The target is a lipoprotein with this sequence: MKRTLLLALILLLTACGQNDDDITGDPNSPGYVATQYFYALYNHDNLERATQYATPKLARIMRSYGTASQFTRNLVNLQYDQVTIELDRTEMSVRQQYGDRATINLVFTGHFHGNQVDDMRSVKMIRERGDWLVSEIVPDPYGR

The starting design is a 63-residue minibinder: PPHPDKDALVAWYYEMRELLARSRDDPEAAERLEALYRRFRENFPHFRRGLLPAIERVIAARR

Predicted structure:
Amino acid sequence: MKRTLLLALILLLTACGQNDDDITGDPNSPGYVATQYFYALYNHDNLERATQYATPKLARIMRSYGTASQFTRNLVNLQYDQVTIELDRTEMSVRQQYGDRATINLVFTGHFHGNQVDDMRSVKMIRERGDWLVSEIVPDPYGR
Amino acid sequence: PPHPDKDALVAWYYEMRELLARSRDDPEAAERLEALYRRFRENFPHFRRGLLPAIERVIAARR
Repeated sequence: MKRTLLLALILLLTACGQNDDDITGDPNSPGYVATQYFYALYNHDNLERATQYATPKLARIMRSYGTASQFTRNLVNLQYDQVTIELDRTEMSVRQQYGDRATINLVFTGHFHGNQVDDMRSVKMIRERGDWLVSEIVPDPYGR
Repeated sequence: PPHPDKDALVAWYYEMRELLARSRDDPEAAERLEALYRRFRENFPHFRRGLLPAIERVIAARR
């Protein structure tokens, strides 16, 4: 498909390494989109950019916080000065793609205010009109 | 083998969560939980989620 090829072409021109795939993977994959969503929040500190990877419903919730840092502080409850965001690719992490749905696990490693902070989050993904979008950050029953 | 990579973190976290849920009624689950928790803390000492204090309460209650 020419539309898919155009998006992949941009990424291919900048990153041809298959070994370092957390950001440079298939741009149409739910794992890539989930990674880009959090990268926009933490590394770009850019709420509007992050909403482009989210469903309209989640984007509306995100905008209610005003900024990326307010959203990550209060809804995500996870703050970083510096973070690396990586997909969990284990068999345990069933990236079960039932048509237009997937669940993605992400590992966060980094620092906040001089302390190392490691954590994980799960997101639900839904595909709409050929695009994978983040629909929900899954709550943890034991809290954040 | 207990490898301290990011992929072990997610697998061990979910296993600990499952074991914790069964630990009140299953002493073998509680024993596995304590062993896995020790390995988890050794390999991921900076990991923080509310599951960890909940596990510590179960371990403390067994002593």

The site is a set of target strands, with hydrophobic V107 and M120 among acidic E86, D118 and D119, plus loops carrying D88, D140 and Y142. The binder's first helix lies across the strands, its loop at positions 46 to 49 pairs with the backbone of D118, and its third helix meets Y142. Below, residues numbered up to 63 are the binder's, and all higher numbers are the target's.

Every structure and binding effect here is computed rather than measured. Each trial edits the best design so far, called the reference, and is compared with it.

Trial 1 makes the edits D7->H and G50->P. D7 rests on T90, close to the like-charged D88, while G50, in the third helix, only grazes Y142, G143 and R144. Predicted affinity rises, and this becomes the reference. H7 makes little contact, P50 settles against Y142 and G143, and K6 trades its contact with V107 for a salt bridge to E86. Less charge repulsion, a stiffer backbone and better packing could each contribute.

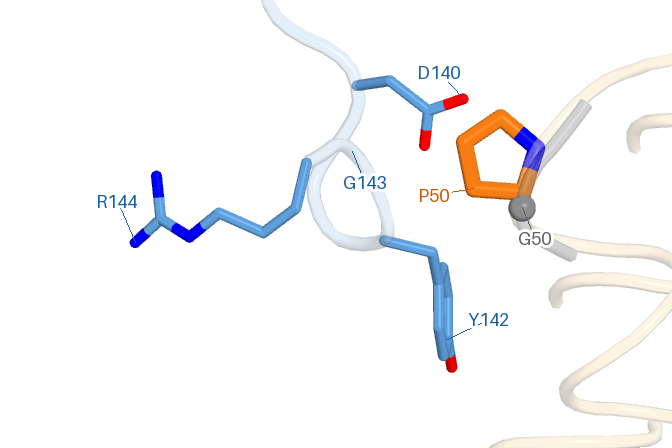
G50->P beside target D140, Y142, G143 and R144, with the old side chain gray, the new one orange and target residues blue. Only one of the repeated predictions is pictured each time, with dashes for its possible hydrogen bonds; the text goes by what most predictions agree on, which may be fewer bonds.

Trial 2 pairs Y14->F with L20->P in the first helix. Y14 hydrogen-bonds to N105 and S122 and touches M120, and L20 leans on Y142. The result is a large predicted loss, with no reliable pose. Proline tends to break helices, which makes it a plausible cause, but the edits are not separated.

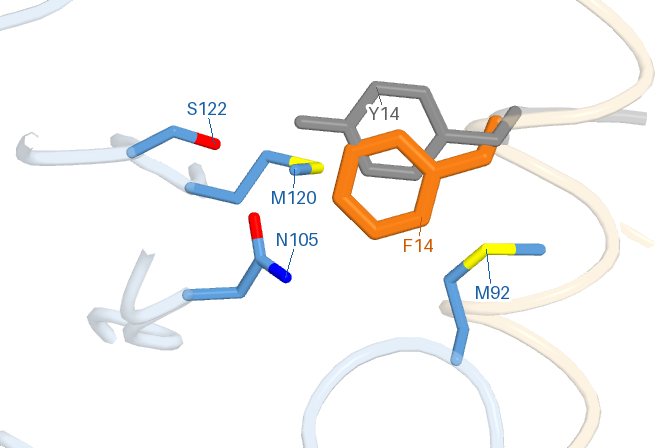
Y14->F laid onto the earlier pose, with target M92, N105, M120 and S122.

Trial 3 tries F47->R in the binder's loop, where the phenyl ring lies across D118, D119 and M120. Predicted affinity falls sharply, and the binder cannot be placed with confidence. Despite the nearby acids, this spot probably needs nonpolar packing more than a positive charge.

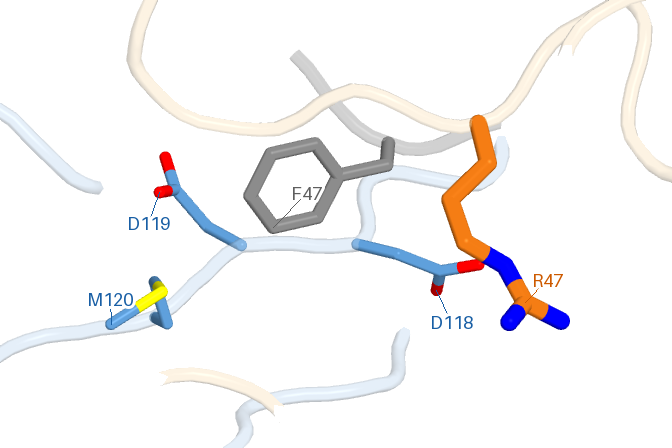
F47->R laid onto the earlier pose, with target D118, D119 and M120.

Trial 4 reverses a loop charge with R48->E. R48 touches V117 and shares a backbone hydrogen bond with D118. Predicted affinity is far lower. The binder adopts another pose, in which E48 has no stable partner. Glutamate could make the same backbone bond, so repulsion from D118 and D119 is a likely explanation.

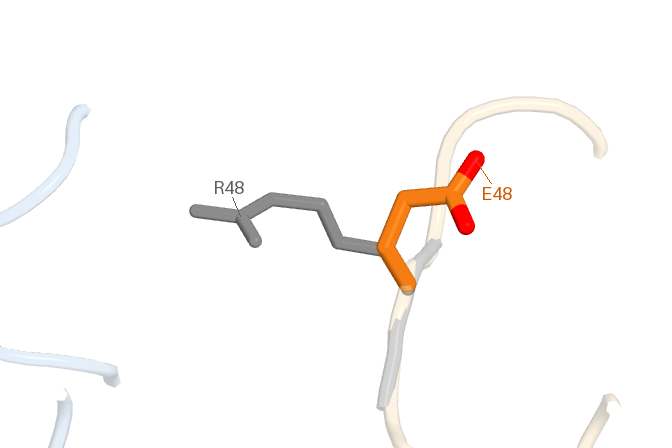
R48->E, with the old binder laid onto the new pose.

Trial 5 combines K6->L and F47->H. K6, in the first helix, forms the salt bridge to E86, and F47 covers D118 through M120. A large predicted loss follows, leaving no trustworthy pose. Histidine may be too small and polar to stand in for phenylalanine, though L6 could share the blame.

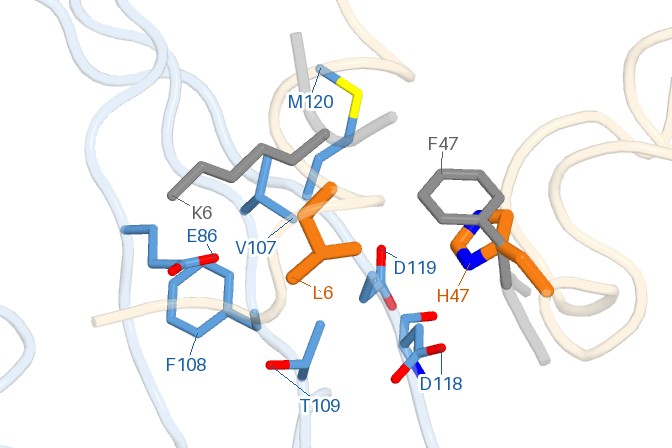
K6->L and F47->H laid onto the earlier pose, near target E86, V107, D118, D119 and M120.

Trial 6 removes a hydroxyl from the first helix with Y13->F. Y13 sits against M120 and hydrogen-bonds to D140. Predicted affinity falls steeply. F13 keeps the M120 contact but cannot bond to D140, which suggests that the hydroxyl matters in this reference, although the contacts hardly explain so large an effect.

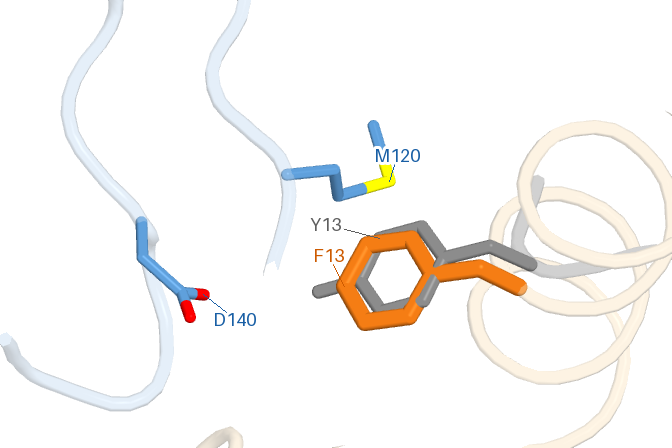
Y13->F beside target M120 and D140.

Trial 7 introduces H46->I and P50->M. H46, in the loop, touches Q116 and pairs with the backbone of D118, while P50 rests on Y142 and G143. The predicted loss is large. In a changed pose, I46 meets P141 and Y142, and M50 meets M120. Either hydrophobic replacement may favor this arrangement over the original loop pairing.

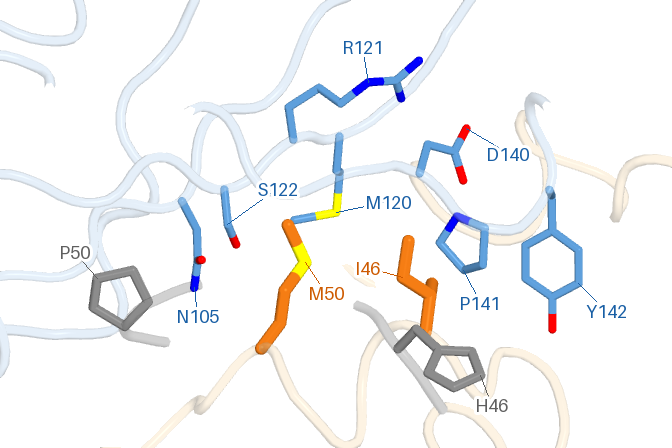
H46->I and P50->M, with the old binder laid onto the new pose, near target M120, P141 and Y142.

Trial 8 joins F47->H with R49->T. Beside F47's patch on D118 through M120, R49 forms salt bridges to D119 and D140 and bonds to the M120 backbone, though it lies near the positive R121. Predicted affinity is much lower, and no dependable pose emerges. Threonine lacks arginine's reach and charge, but F47->H, shared with trial 5, might be enough to cause the loss.

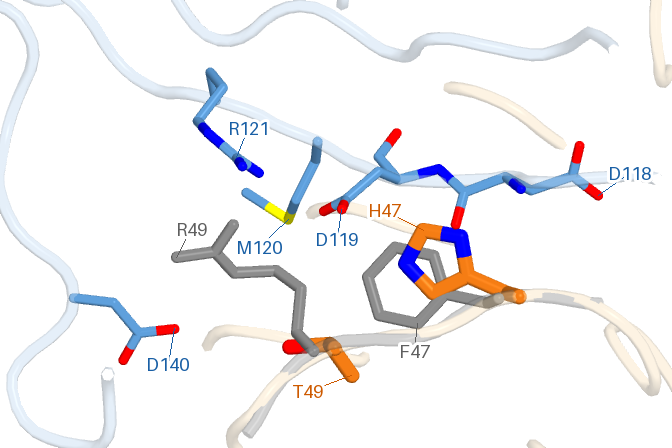
F47->H and R49->T laid onto the earlier pose, with target D118 through R121 and D140.

Trial 9 tests Y14->N, replacing the residue that touches M120 and bonds to N105 and S122. Predicted affinity falls a long way. N14 only brushes E91 and N105, so a short polar side chain seems unable to fill the ring's space.

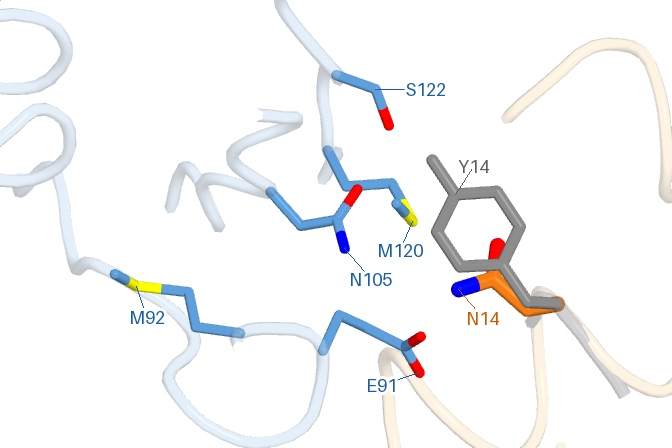
Y14->N among target E91, M92, N105, M120 and S122.

Trial 10 makes V10->M and L51->R. V10, in the first helix, nestles among D88, N105 and M120, and L51, in the third, contacts Y142. This brings a large predicted loss and no convincing pose. Methionine may crowd a snug site, or arginine may pack less well than leucine.

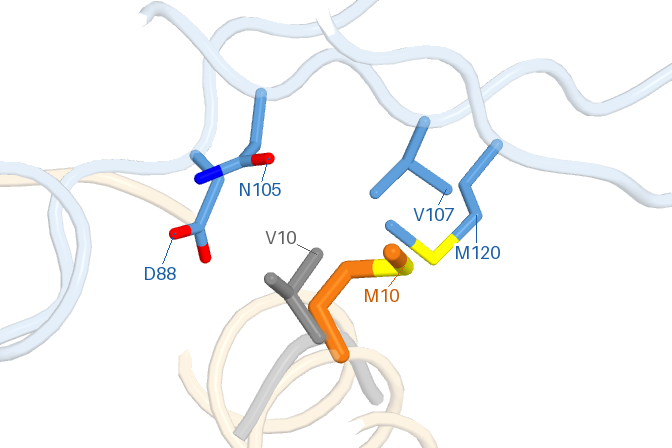
V10->M laid onto the earlier pose, with target D88, N105, V107 and M120.

Trial 11 shortens a side chain with K6->A, where lysine lies against E86 and forms a salt bridge with it. Predicted affinity is higher, and the edit joins the reference. A6 and L9 now touch V107 and P50 reaches D140, while Y13 loses its bond to D140. Closer nonpolar packing may outweigh the salt bridge, and Y13's bond is apparently not required in every setting.

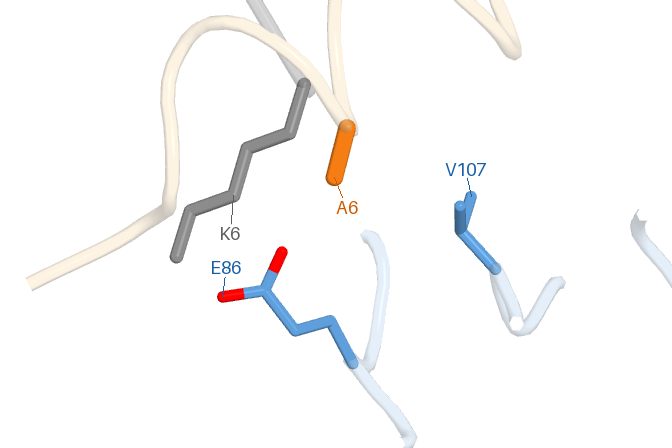
K6->A beside target E86 and V107.

Trial 12 couples Y14->F with A54->L. Y14 bonds to N105 and S122 and touches M120, and A54, in the third helix, touches Y142. The outcome is a predicted gain, and both edits are carried forward. F14 lies against N105 and M120, and L54 against Y142. Y13 regains its bond to D140, R17 forms a salt bridge to that residue, and R49 bonds to the G143 backbone, while P50 leaves D140 and Y142. Neither edit can be credited alone, but F14 is tolerated here, which points to proline as the trouble in trial 2.

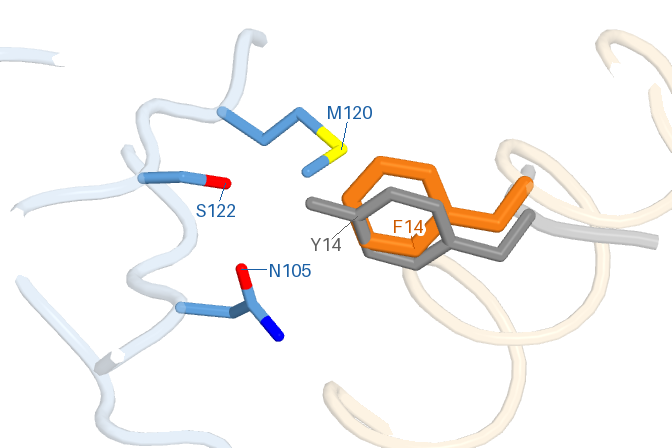
Y14->F beside target N105, M120 and S122.

Trial 13 applies F47->K and P50->M. F47 still spans D118 through M120, and P50 now touches G143 and R144. Predicted affinity is far lower. The binder shifts, leaving K47 skimming M120 and P141 and M50 against N105. Every replacement of F47 has accompanied a large predicted loss, suggesting that its ring anchors the loop, though M50 may also contribute.

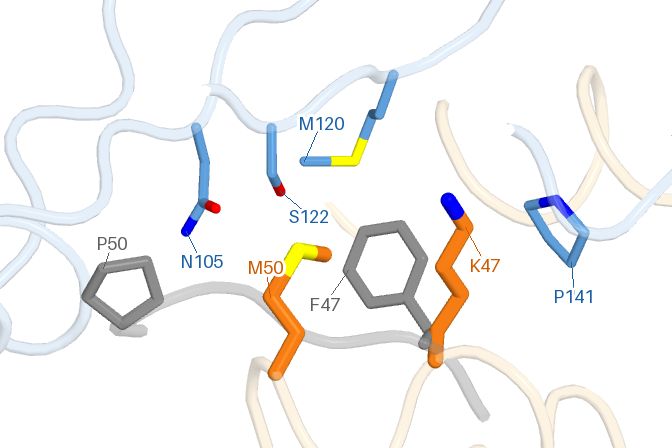
F47->K and P50->M, with the old binder laid onto the new pose, near target N105, M120, S122 and P141.

Trial 14 puts F14->V and R17->I into the first helix. F14 contacts N105 and M120, while R17 bridges to D140 and lies along P141 and Y142. There is a large predicted loss. Neither new residue holds a contact, and H7 and R49 lose their bonds to D88 and G143, respectively. These branched side chains are probably too short, and they suit helices less well.

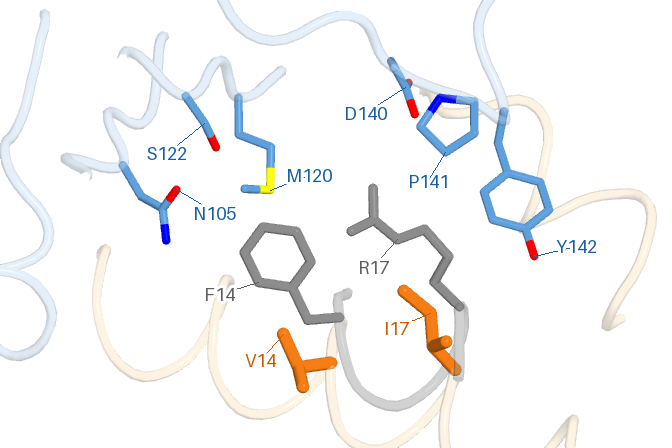
F14->V and R17->I near target N105, M120, D140, P141 and Y142.

Trial 15 makes H3->S and H7->S. H3, near the binder's amino terminus, grazes E86 and T109, and H7 by now hydrogen-bonds to D88 and T90. Predicted affinity is essentially unchanged, so the reference stands. S3 has no lasting contact, S7 keeps the bond to D88, and P2 picks up R89. A small hydrogen-bond donor seems sufficient at position 7.

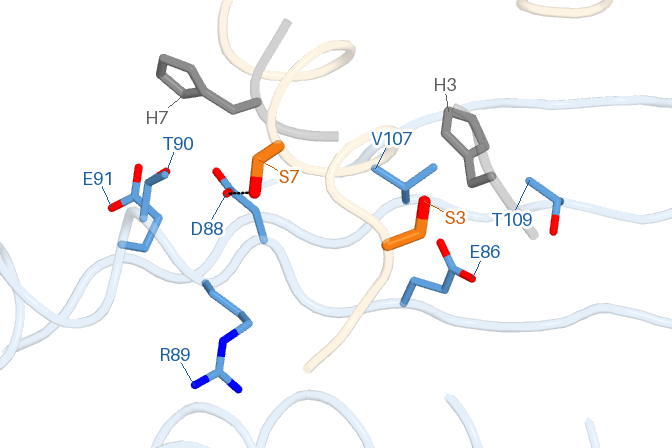
H3->S and H7->S near target E86, D88, R89, T90 and T109.

Trial 16 tries L20->Y and L51->Y, replacing leucines that meet Y142 from the first and third helices. Predicted affinity falls sharply. Both tyrosines still touch Y142, but R17 loses its salt bridge and its contact with Y142, and R49 its bond to G143. The added bulk may displace these neighbors.

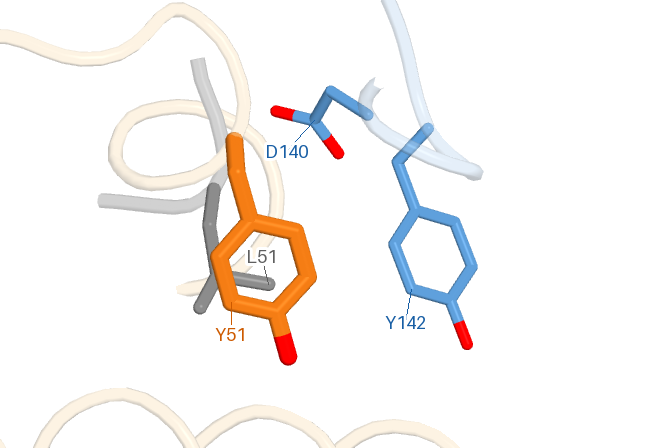
L51->Y beside target D140 and Y142.

Trial 17 combines R17->A and R49->Q. Both arginines form salt bridges to D140, and R49 also to D119. Predicted affinity is lower. A17 scarcely reaches Y142, Q49 hydrogen-bonds to D119 and the M120 backbone, and Y13 loses its bond to D140. Glutamine seems to do part of arginine's job, but the target's acids are left without these positive partners.

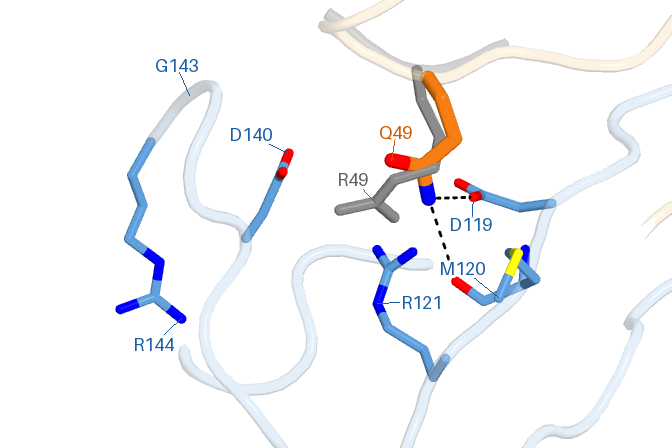
R49->Q among target D119, M120, R121, D140 and G143.

Trial 18 tests H3->P, where histidine only brushes E86 and T109. Predicted affinity stays about level, and the edit is not kept. P3 finds no steady partner, and R49 packs less closely with D140. As with serine, the result suggests that position 3 is peripheral.

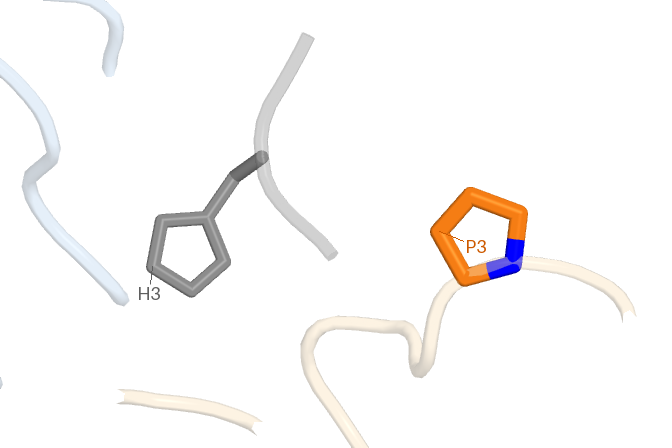
H3->P, with the old binder laid onto the new pose.

Trial 19 pairs H3->N with R17->L. H3 skims E86 and T109, while R17 bridges to D140 and touches P141 and Y142. The result is a predicted loss. N3 makes no stable contact, L17 retains only Y142, and R49's bond and P50's packing with G143 disappear. Since position 3 tolerates other edits, losing the arginine is the likelier cause.

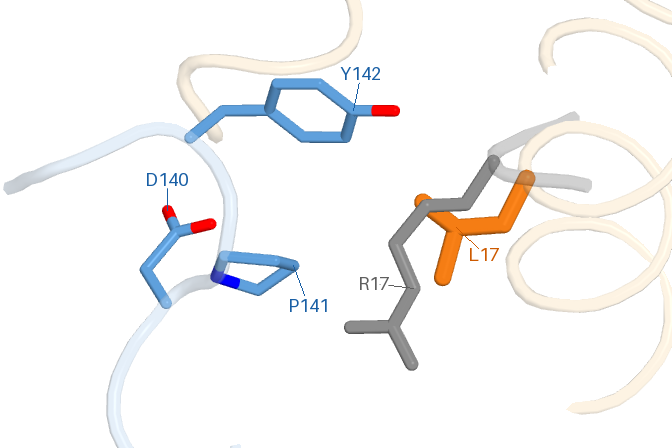
R17->L beside target D140, P141 and Y142.

The best design overall comes from trial 12 and carries K6->A, D7->H, Y14->F, G50->P and A54->L. Its predicted affinity is far higher than the starting design's, and its interface is modelled with confidence.

Its sequence is: PPHPDAHALVAWYFEMRELLARSRDDPEAAERLEALYRRFRENFPHFRRPLLPLIERVIAARR

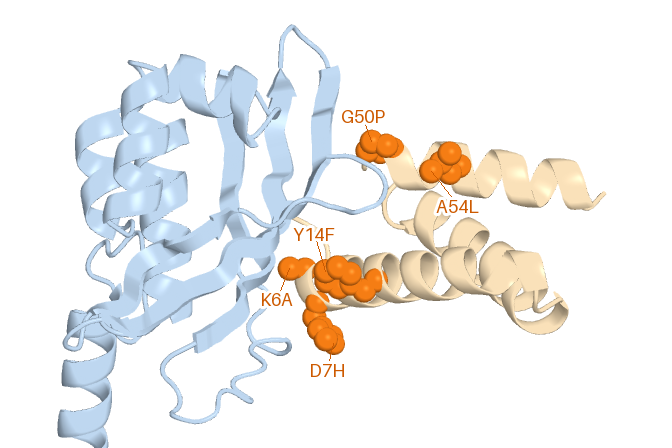
The final complex, with the target pale blue, the binder pale orange and side chains that differ from the start as orange spheres.

Against this target, the predictions favor a binder that covers M120 with nonpolar surface, using L9, a compact V10 and aromatic rings at 13, 14 and 47. Tyrosine is preferred at 13, whereas phenylalanine serves at 14. The backbones of H46 and R48 pair with target D118, and arginines at 17 and 49 complement the acidic patch of D119 and D140. Around target Y142 and G143, the favored design has leucines at 20, 51 and 54 and proline at 50, although none was tested alone. Alanine suits position 6, a neutral hydrogen-bond donor suits 7, and position 3 appears free to vary.

The predictions disfavor polar or charged replacements at 47, an acid at 48, short side chains at 14 and removal of the arginines that face D140. On the weaker evidence of paired edits, they also argue against proline at 20, methionine at 10 or 50, isoleucine at 46, and larger side chains in place of the leucines at 20 and 51.